The target is a quercetin dioxygenase-like cupin family protein from Actinomycetes, possibly a single domain of it. Its site combines strands and loops, largely from the early part of the chain, with a long loop near the C-terminus.

Target sequence: MRVTETPNAVMTTYASPTQGSQELSVWRVEMKATAQGPVHVVDSEQVWTGLSGHARISLGTEELELKAGEALVLPAGVERQVTATEDFTAVVSGYGHAKVSVPGEDTDRGTPPWIS

Starting binder, a 121-residue nanobody: ELQLVESGGGLVQAGGSLTVSCAASGSTSSIWIMGWSRQAPGKERELVAEINSDGRTRYADTVKGRFTISRDNAKNTLYLQMNSLKPEDTAMYYCAAGKWWSTSDDLYRYWGQGTQVTVSG

Co-folded model of the target and the binder:
Amino acid sequence: MRVTETPNAVMTTYASPTQGSQELSVWRVEMKATAQGPVHVVDSEQVWTGLSGHARISLGTEELELKAGEALVLPAGVERQVTATEDFTAVVSGYGHAKVSVPGEDTDRGTPPWIS
Amino acid sequence: ELQLVESGGGLVQAGGSLTVSCAASGSTSSIWIMGWSRQAPGKERELVAEINSDGRTRYADTVKGRFTISRDNAKNTLYLQMNSLKPEDTAMYYCAAGKWWSTSDDLYRYWGQGTQVTVSG
């Protein structure tokens, strides 16, 4: 398994194209309470499945909650921001060649290393 | 934490070439973008070139066609090949990096100490 640390989270990649998949990536997200990721957009669908704790997910104009045992579908093309309201873990499933963009930037940031 | 150390600066004649390097160490796994900025005396710092983790590059108009940015991911080293150097290229050259999921609007949170490039006329 591959581990990527960001300022906001620890990402553990379980499966990805560089690890033998064709289409899908699956990784674990760990966020400490109060951690907040940036507003961003993904060009493909992701499913977020809560394992422990709580997060609030801004998705377009909606505010959603994700907790253990629940799952949310995050559609392509919609702005999202994840905030851990307590220590939070989830498994995310998504497209292995996903491109990520940040609003206000001219070009996408490419495929994150925890996805590829 | 992520550390950036530049090397390779020096004195070079106009029309000459020079390569500067930047070694990245520590927490490198989440770097999505690296770049070179420069600052001449009395001038504001300007971004010269950048390269993202998938190899896409951008250049300032003032250096396009003369400078080439490249990255060796196995060595965690960033390079700037500078050709057809002009006295106007004289500056302190800084390596910079951004990590995935920084909460700052500043793309470049991590900076080296710089390496001096002096182009004599």
């Amino acid at each position: 398994m591959r581990v990527t640390e960001t300022p906001n989270a620890v990402m553990t990649t379980y499966a990805s194209p560089t690890q033998g998949s064709q289409e899908l990536s699956v990784w674990r997200v760990e966020m400490k309470a109060t951690a907040q990721g940036p507003v961003h957009v993904v060009d493909s669908e992701q499913v977020w499945t809560g394992l422990s704790g709580h997060a609030r997910i801004s998705l377009g104009t909606e505010e959603l909650e994700l907790k253990a045992g629940e799952a949310l579908v995050l559609p392509a093309g919609v702005e999202r921001q994840v905030t851990a309201t307590e220590d939070f873990t989830a498994v995310v499933s998504g497209y292995g060649h996903a491109k990520v963009s940040v609003p206000g930037e001219d070009t996408d940031r490419g495929t994150p290393p925890w996805i590829s | 934490e992520l550390q950036l150390v530049e090397s390779g600066g020096g004195l070079v004649q106009a029309g000459g070439s020079l390569t500067v390097s930047c070694a990245a160490s520590g927490s490198t796994s989440s770097i999505w973008i690296m770049g070179w900025s420069r600052q001449a005396p009395g001038k504001e710092r300007e971004l010269v070139a950048e390269i993202n983790s998938d190899g896409r590059t951008r250049y300032a108009d003032t250096v396009k066609g003369r400078f080439t940015i490249s990255r060796d991911n196995a060595k965690n080293t960033l390079y700037l090949q500078m050709n057809s150097l002009k006295p106007e290229d004289t500056a302190m050259y800084y390596c910079a990096a951004g990590k995935w999921w920084s909460t700052s609007d500043d793309l470049y949170r991590y900076w080296g100490q710089g390496t001096q490039v002096t182009v004599s006329g």

Numbering runs sequentially along each chain and follows no antibody scheme; CDR1, CDR2 and CDR3 are the binder's variable loops. Every structure here is a computed prediction, and every outcome is calculated from its interface rather than measured.

## Step 1: S30N, R56G and T103D

In the starting binder, S30 in CDR1 hydrogen-bonds to the backbone of target E5. R56 in CDR2 holds target D108 through a salt bridge and a hydrogen bond to its backbone, while T103 in CDR3 has no stable partner.

Together the replacements give a worse predicted binder, so the start remains the running best. N30 only grazes the target, G56 loses D108, D103 brushes target R109, and the pose shifts. Losing the arginine is a plausible cause, though it is not tested alone.

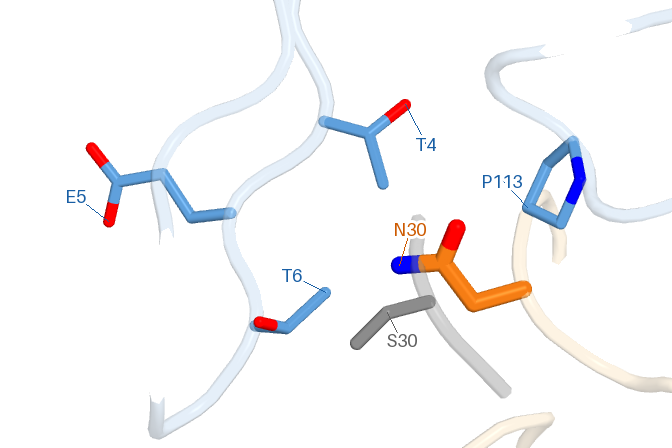
S30N near target T4, E5, T6 and P113, with the old side chain gray, the new one orange and target residues blue. Here and below, any dashes link polar atoms that lie close in one sampled model; a bond that most other predictions lack is treated as absent in the text.

## Step 2: T103N

Binder T103, which makes no lasting contact, becomes asparagine. With T103N in place, the binder is expected to bind about the same, and the replacement is not kept. N103 finds no partner either, so this exchange of small polar side chains probably matters little to the target.

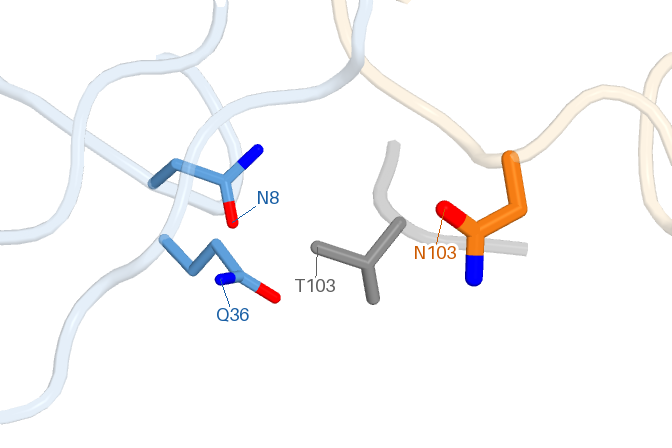
T103N near target N8 and Q36.

## Step 3: N52Q and S102E

Binder N52 in CDR2 just reaches target D108, and S102 in CDR3 just reaches target P7. With both replaced, the binder is predicted to bind more tightly and becomes the running best.

Q52 hydrogen-bonds to the backbone of D108, perhaps because glutamine reaches one carbon farther. The backbones of binder E102 and W100 bond to target R109, and binder S104 bonds to target E105, although W100 and W101 give up some contacts. Either replacement could be responsible.

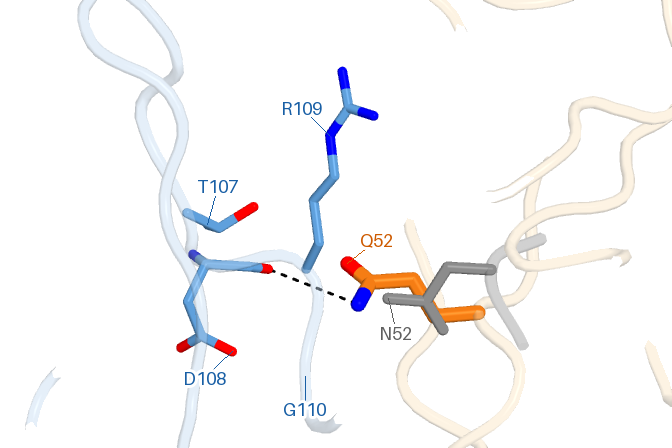
N52Q beside target T107, D108, R109 and G110.

## Step 4: R56L and S104R

Binder R56 pairs with target D108, while S104 in CDR3 rests against target E105 and hydrogen-bonds to it. Replacing them with leucine and arginine is predicted to disfavor complex formation, and the pair is dropped.

L56 lies against target T107, and R104 touches E105 without forming a salt bridge. Simple contact apparently fails to repay the lost polar bonds. Notice that opposite charges can be neighbors without pairing.

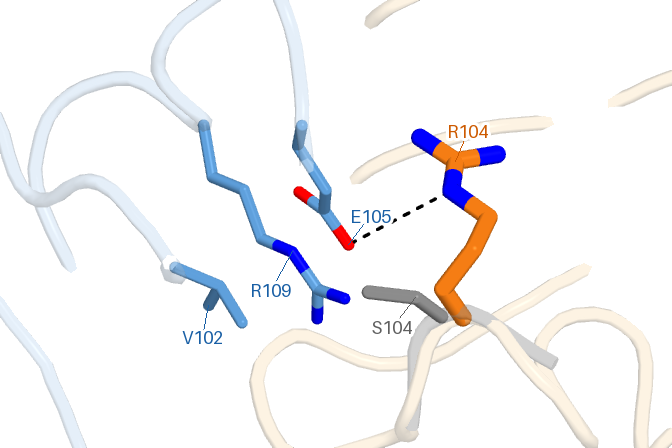
S104R beside target V102, E105 and R109.

## Step 5: S53D

Binder S53 sits in CDR2 without a consistent target contact. Applied to the running best, S53D is predicted to be roughly binding-neutral and is set aside. The aspartate also stays unengaged, so its charge presumably has little to act on.

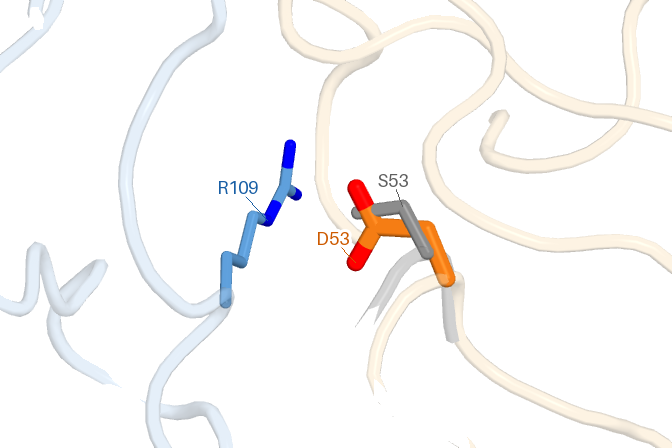
S53D with target R109.

## Step 6: W32E and T103Q

Binder W32 in CDR1 lies against target R109 and hydrogen-bonds to its backbone; binder T103 skims the same arginine. The result is a worse binder in the model, and neither replacement stays.

E32 forms a salt bridge with R109, and Q103 has no stable contact. The pose shifts, and the backbone bonds from binder W100 and E102 to R109 disappear. A broad aromatic ring may suit the arginine's flat surface better than an opposite charge does.

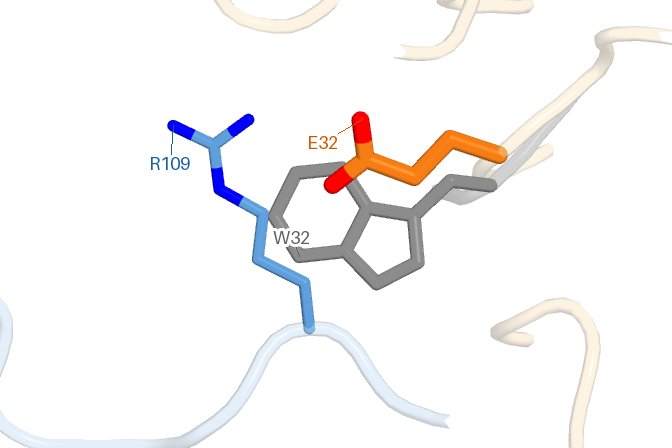
W32E beside target R109.

## Step 7: D106E

Binder D106 in CDR3 has no regular target partner, and glutamate lengthens it while keeping its charge. With D106E, predicted binding is about the same, so the running best stands. E106 remains free of the target. Binder W100 regains contact with target V100, seemingly to little effect.

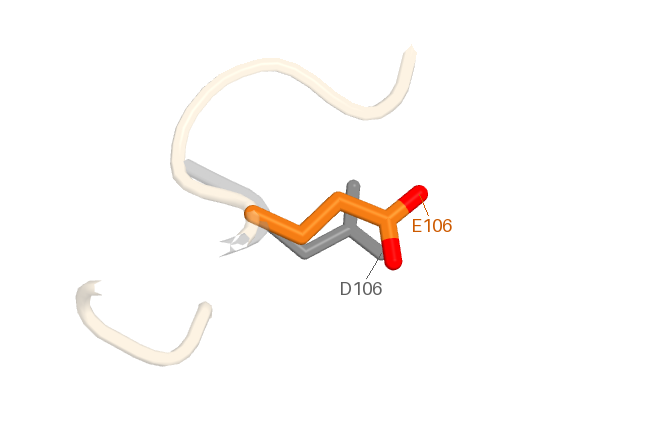
D106E, with no target residue close enough to draw.

## Step 8: W100T

Binder W100 in CDR3 spreads across the target loop from R109 to P113, and its backbone bonds to R109. With threonine here, the binder is expected to bind far more loosely, and the replacement is rejected.

The variant cannot be placed reliably on the target, so there are no new contacts to read. A small branched side chain probably cannot cover the surface that tryptophan's double ring does.

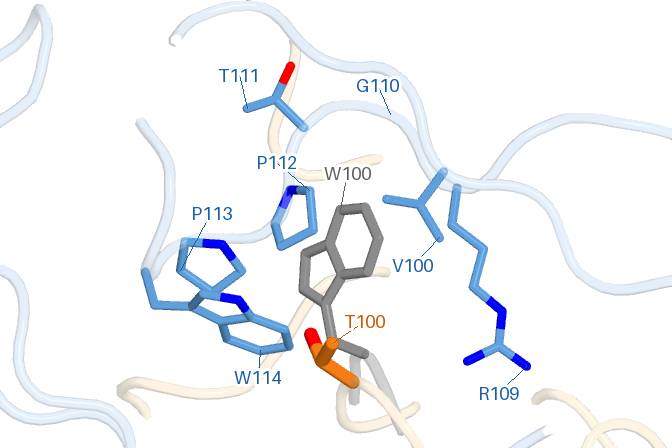
W100T with target V100 and R109 through W114.

## Step 9: I33L, S53D and L107R

Binder I33 in CDR1 and S53 in CDR2 make no sustained contact, while L107 in CDR3 lightly touches target E105 and R109. This combination is computed to favor complex formation, and all three replacements enter the running best.

R107 forms a salt bridge with E105, despite the like charge of R109 nearby. Binder S104 moves its hydrogen bond from E105 to the backbone of target P103, and binder W100 regains target W114. L33 and D53 stay out of contact, which makes the salt bridge an appealing explanation, but indirect help from them cannot be excluded.

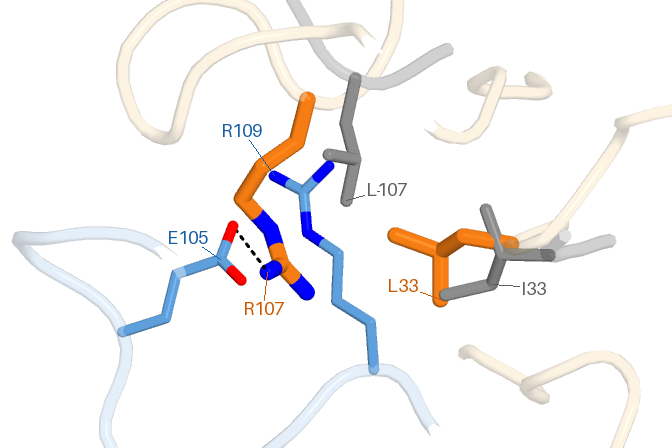
L107R and I33L with target E105 and R109.

## Step 10: D106E

Binder D106, still without a target partner, again becomes glutamate. On this running best, the replacement favors predicted binding and is carried forward.

E106 makes no stable contact, so the contacts do not explain the gain. Since the same replacement is neutral in step 7, its effect may depend on its surroundings, which now include binder R107.

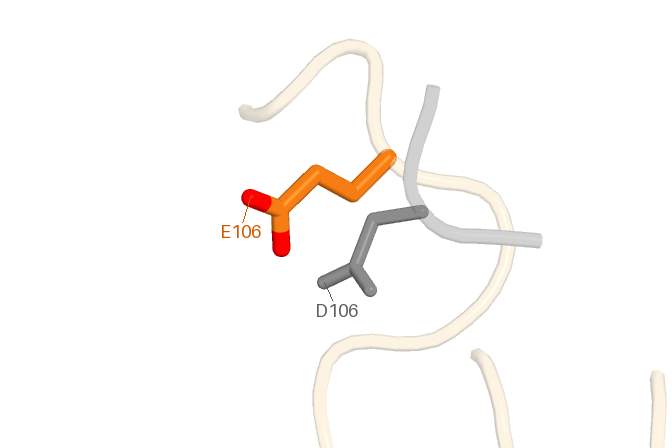
D106E, with no target residue within drawing range.

## Step 11: W101V and E102S

Binder W101 in CDR3 nestles among target T6, N8, A9, M11, G37, P38, H40, W48 and W114, with a backbone bond to N8. Binder E102 rests on target P7. The pair yields a worse predicted binder and is discarded.

V101 touches only target P7 and P38 and lacks the N8 bond, while the backbone of S102 bonds to target R109. Reduced packing, the missing bond or the loss of glutamate could each contribute.

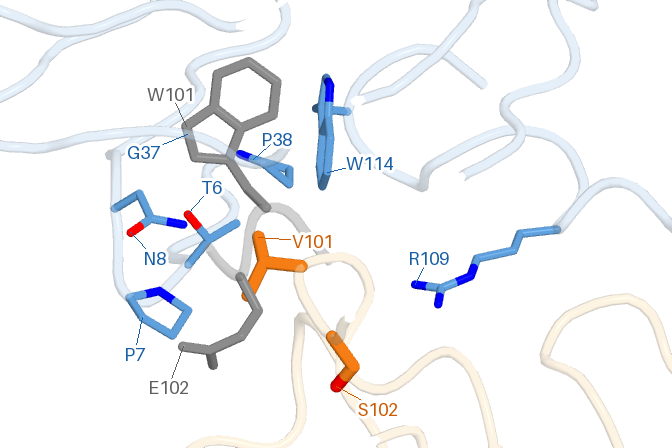
W101V and E102S among target T6, P7, N8, G37, P38, R109 and W114.

## Step 12: W32D, Q52K and W100Q

All three binder residues meet target R109: W32 leans on it, Q52 now bonds to its backbone, and W100 covers it and the following loop. With these replacements, the binder is expected to bind far worse, and none is retained.

No dependable pose emerges. Removing two aromatic surfaces and placing lysine near an arginine could all hurt, though step 8 suggests that losing W100 might suffice.

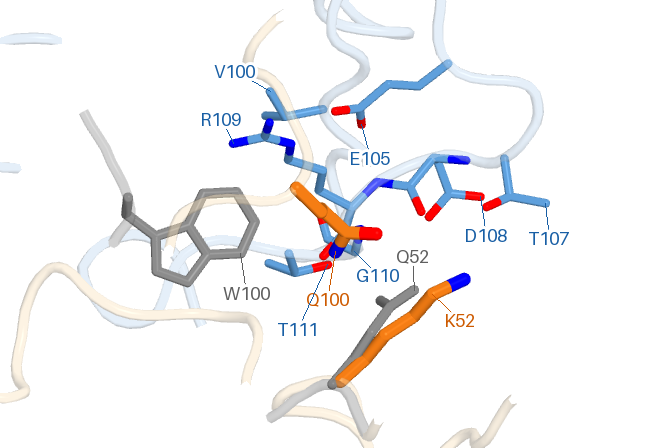
W100Q and Q52K laid onto the earlier design's pose, with target V100, E105 and T107 through T111.

## Step 13: S29M, S30T and W100Y

Binder S29 and S30 in CDR1 both bond to the backbone of target E5, and S30 also touches target T6. Binder W100 covers target V100 and R109 through W114. The variant is predicted to bind much more loosely and is not adopted.

M29 touches target T4, T30 disengages, and both E5 bonds vanish. Y100 keeps much of the loop contact and adds hydrogen bonds to R109 and G110, but loses V100. The cost may lie in CDR1, the smaller ring or both.

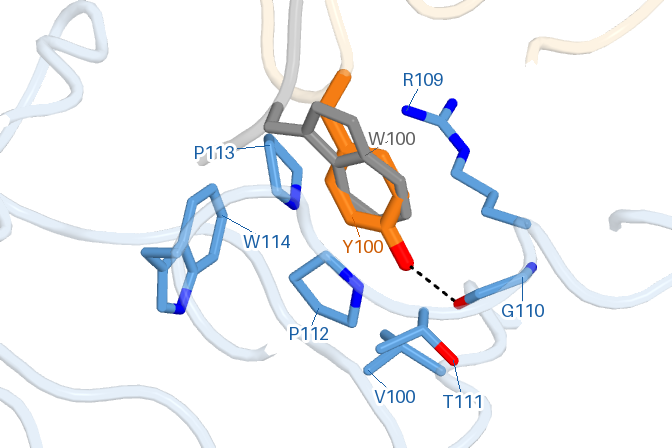
W100Y against target V100 and R109 through W114.

## Step 14: R56N and R107L

Binder R56 and R107 form salt bridges with target D108 and E105, respectively. Replacing both is predicted to disfavor complex formation strongly, so the arginines stay.

N56 loses hold of the target, L107 only brushes E105 and R109, and the pose shifts. Binder S104 recovers its hydrogen bond to E105, apparently a poor substitute for pairing with the loop's acidic side chains.

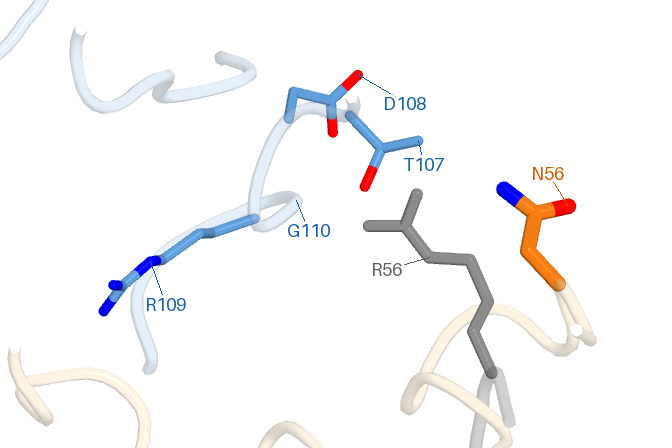
R56N near target T107, D108, R109 and G110.

## Step 15: T103I

In the running best, binder T103 now hydrogen-bonds to target N8 and to the backbone of target Q36, against which it also rests. T103I is about neutral for computed binding and is not kept.

Isoleucine preserves the Q36 contact but has no hydroxyl to make the bonds. They may be worth little, since exposed polar groups can bond to water instead.

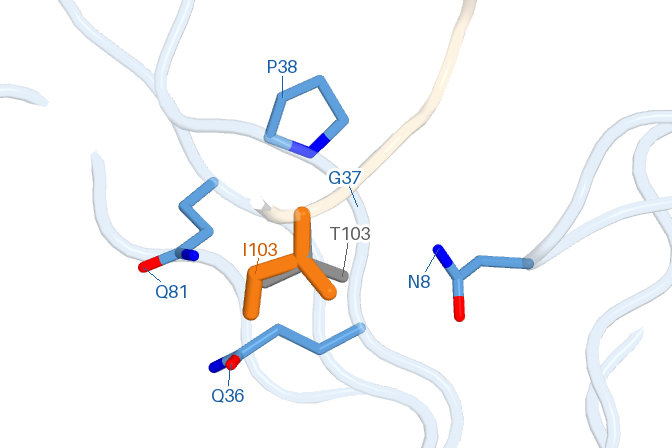
T103I among target N8, Q36, G37, P38 and Q81.

## Step 16: R56N and E102Y

Binder R56 grips target D108, and binder E102 sits against target P7. These replacements make a far worse predicted binder, leaving the running best unchanged.

Y102 still meets P7, whereas the shorter, uncharged N56 has no lasting contact. Suspicion falls on position 56, because every variant that removes its arginine fares worse, although each also carries another replacement.

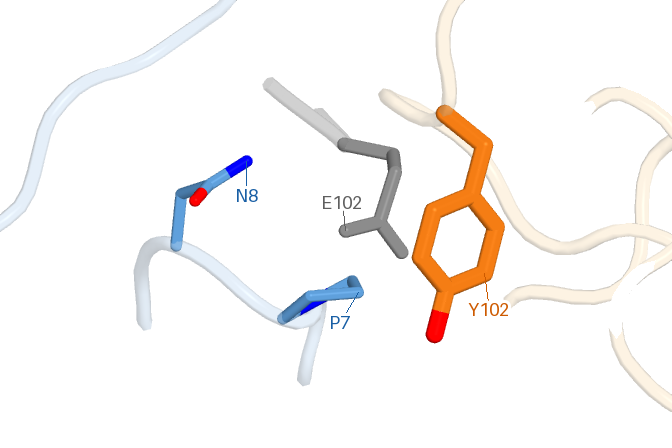
E102Y beside target P7 and N8.

## Step 17: W32F

Binder W32, lying against target R109, becomes phenylalanine. With W32F alone, the binder is predicted to bind worse, and tryptophan stays.

F32 still touches R109, so the list of contacts does not explain the loss. Tryptophan's larger, more electron-rich ring generally attracts a positive charge more strongly, which may be the difference.

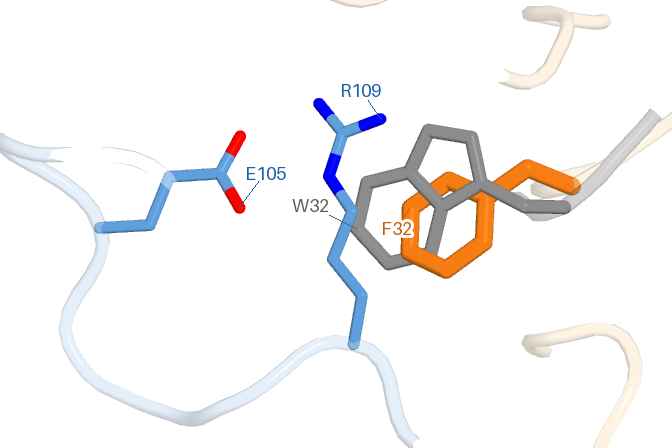
W32F beside target E105 and R109.

## Step 18: W101G and T103D

Binder W101 contacts the broad patch around target P38, H40 and W114, and its backbone bonds to target N8. Binder T103 bonds to target N8 and Q36. Replacing both is expected to leave complex formation about unaffected, and the running best is retained.

G101 loses all the side-chain packing but keeps the N8 bond, and D103 rests on Q36. The contacts do not readily explain so mild a result. Comparison with step 11 suggests that the backbone bond may matter more than the ring, or that D103 compensates.

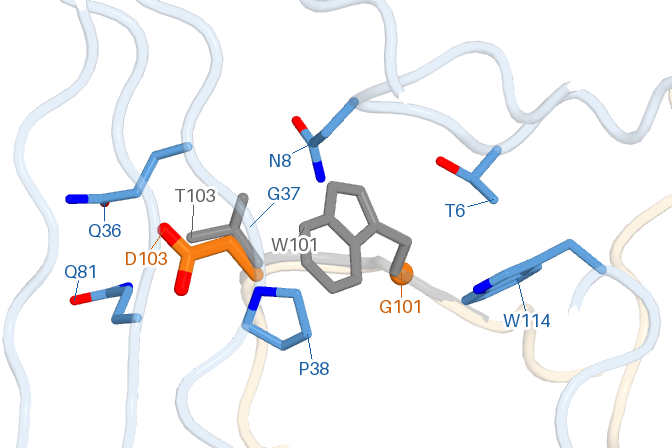
W101G and T103D among target T6, N8, Q36, G37, P38, Q81 and W114.

## The final design and the target's preferences

The overall best is the design from step 10, carrying I33L, N52Q, S53D, S102E, D106E and L107R. It is predicted to bind far better than the start, and its interface is modelled with confidence.

Final sequence: ELQLVESGGGLVQAGGSLTVSCAASGSTSSIWLMGWSRQAPGKERELVAEIQDDGRTRYADTVKGRFTISRDNAKNTLYLQMNSLKPEDTAMYYCAAGKWWETSDERYRYWGQGTQVTVSG

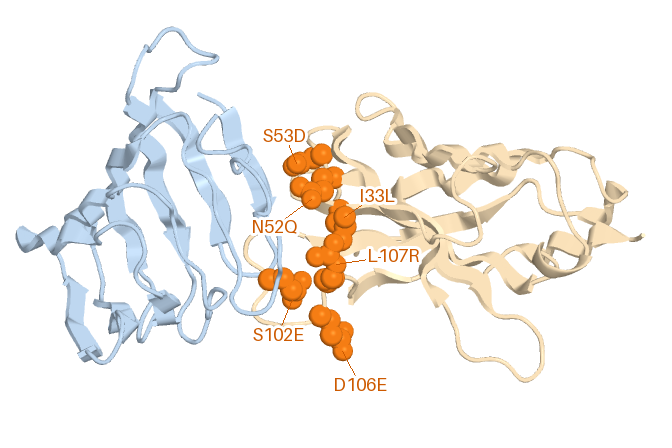
The whole final complex, with the target pale blue, the binder pale orange and side chains that differ from the start as orange spheres.

The predictions favor a binder that holds the target's C-terminal loop with large aromatic rings and positive charges. The clearest evidence supports tryptophan at binder position 100, spread over target R109 through W114, and at position 32, against R109. Arginines at binder 56 and 107 appear to suit target D108 and E105, and glutamine at 52 reaches the loop's backbone, though that evidence comes from combined replacements.

Near the target's N-terminus, the favored design bonds binder S29 and S30 to the backbone of target E5, rests binder E102 on target P7, and bonds the backbone of binder 101 to target N8. A large side chain at 101 may be dispensable, position 103 tolerates varied chemistry, and glutamate at 106 helps only in the later design.

The predictions argue against shrinking binder W32 or W100, or exchanging the paired arginines for uncharged residues. A new salt bridge or hydrogen bond is not expected to guarantee tighter binding when it comes at the expense of these contacts.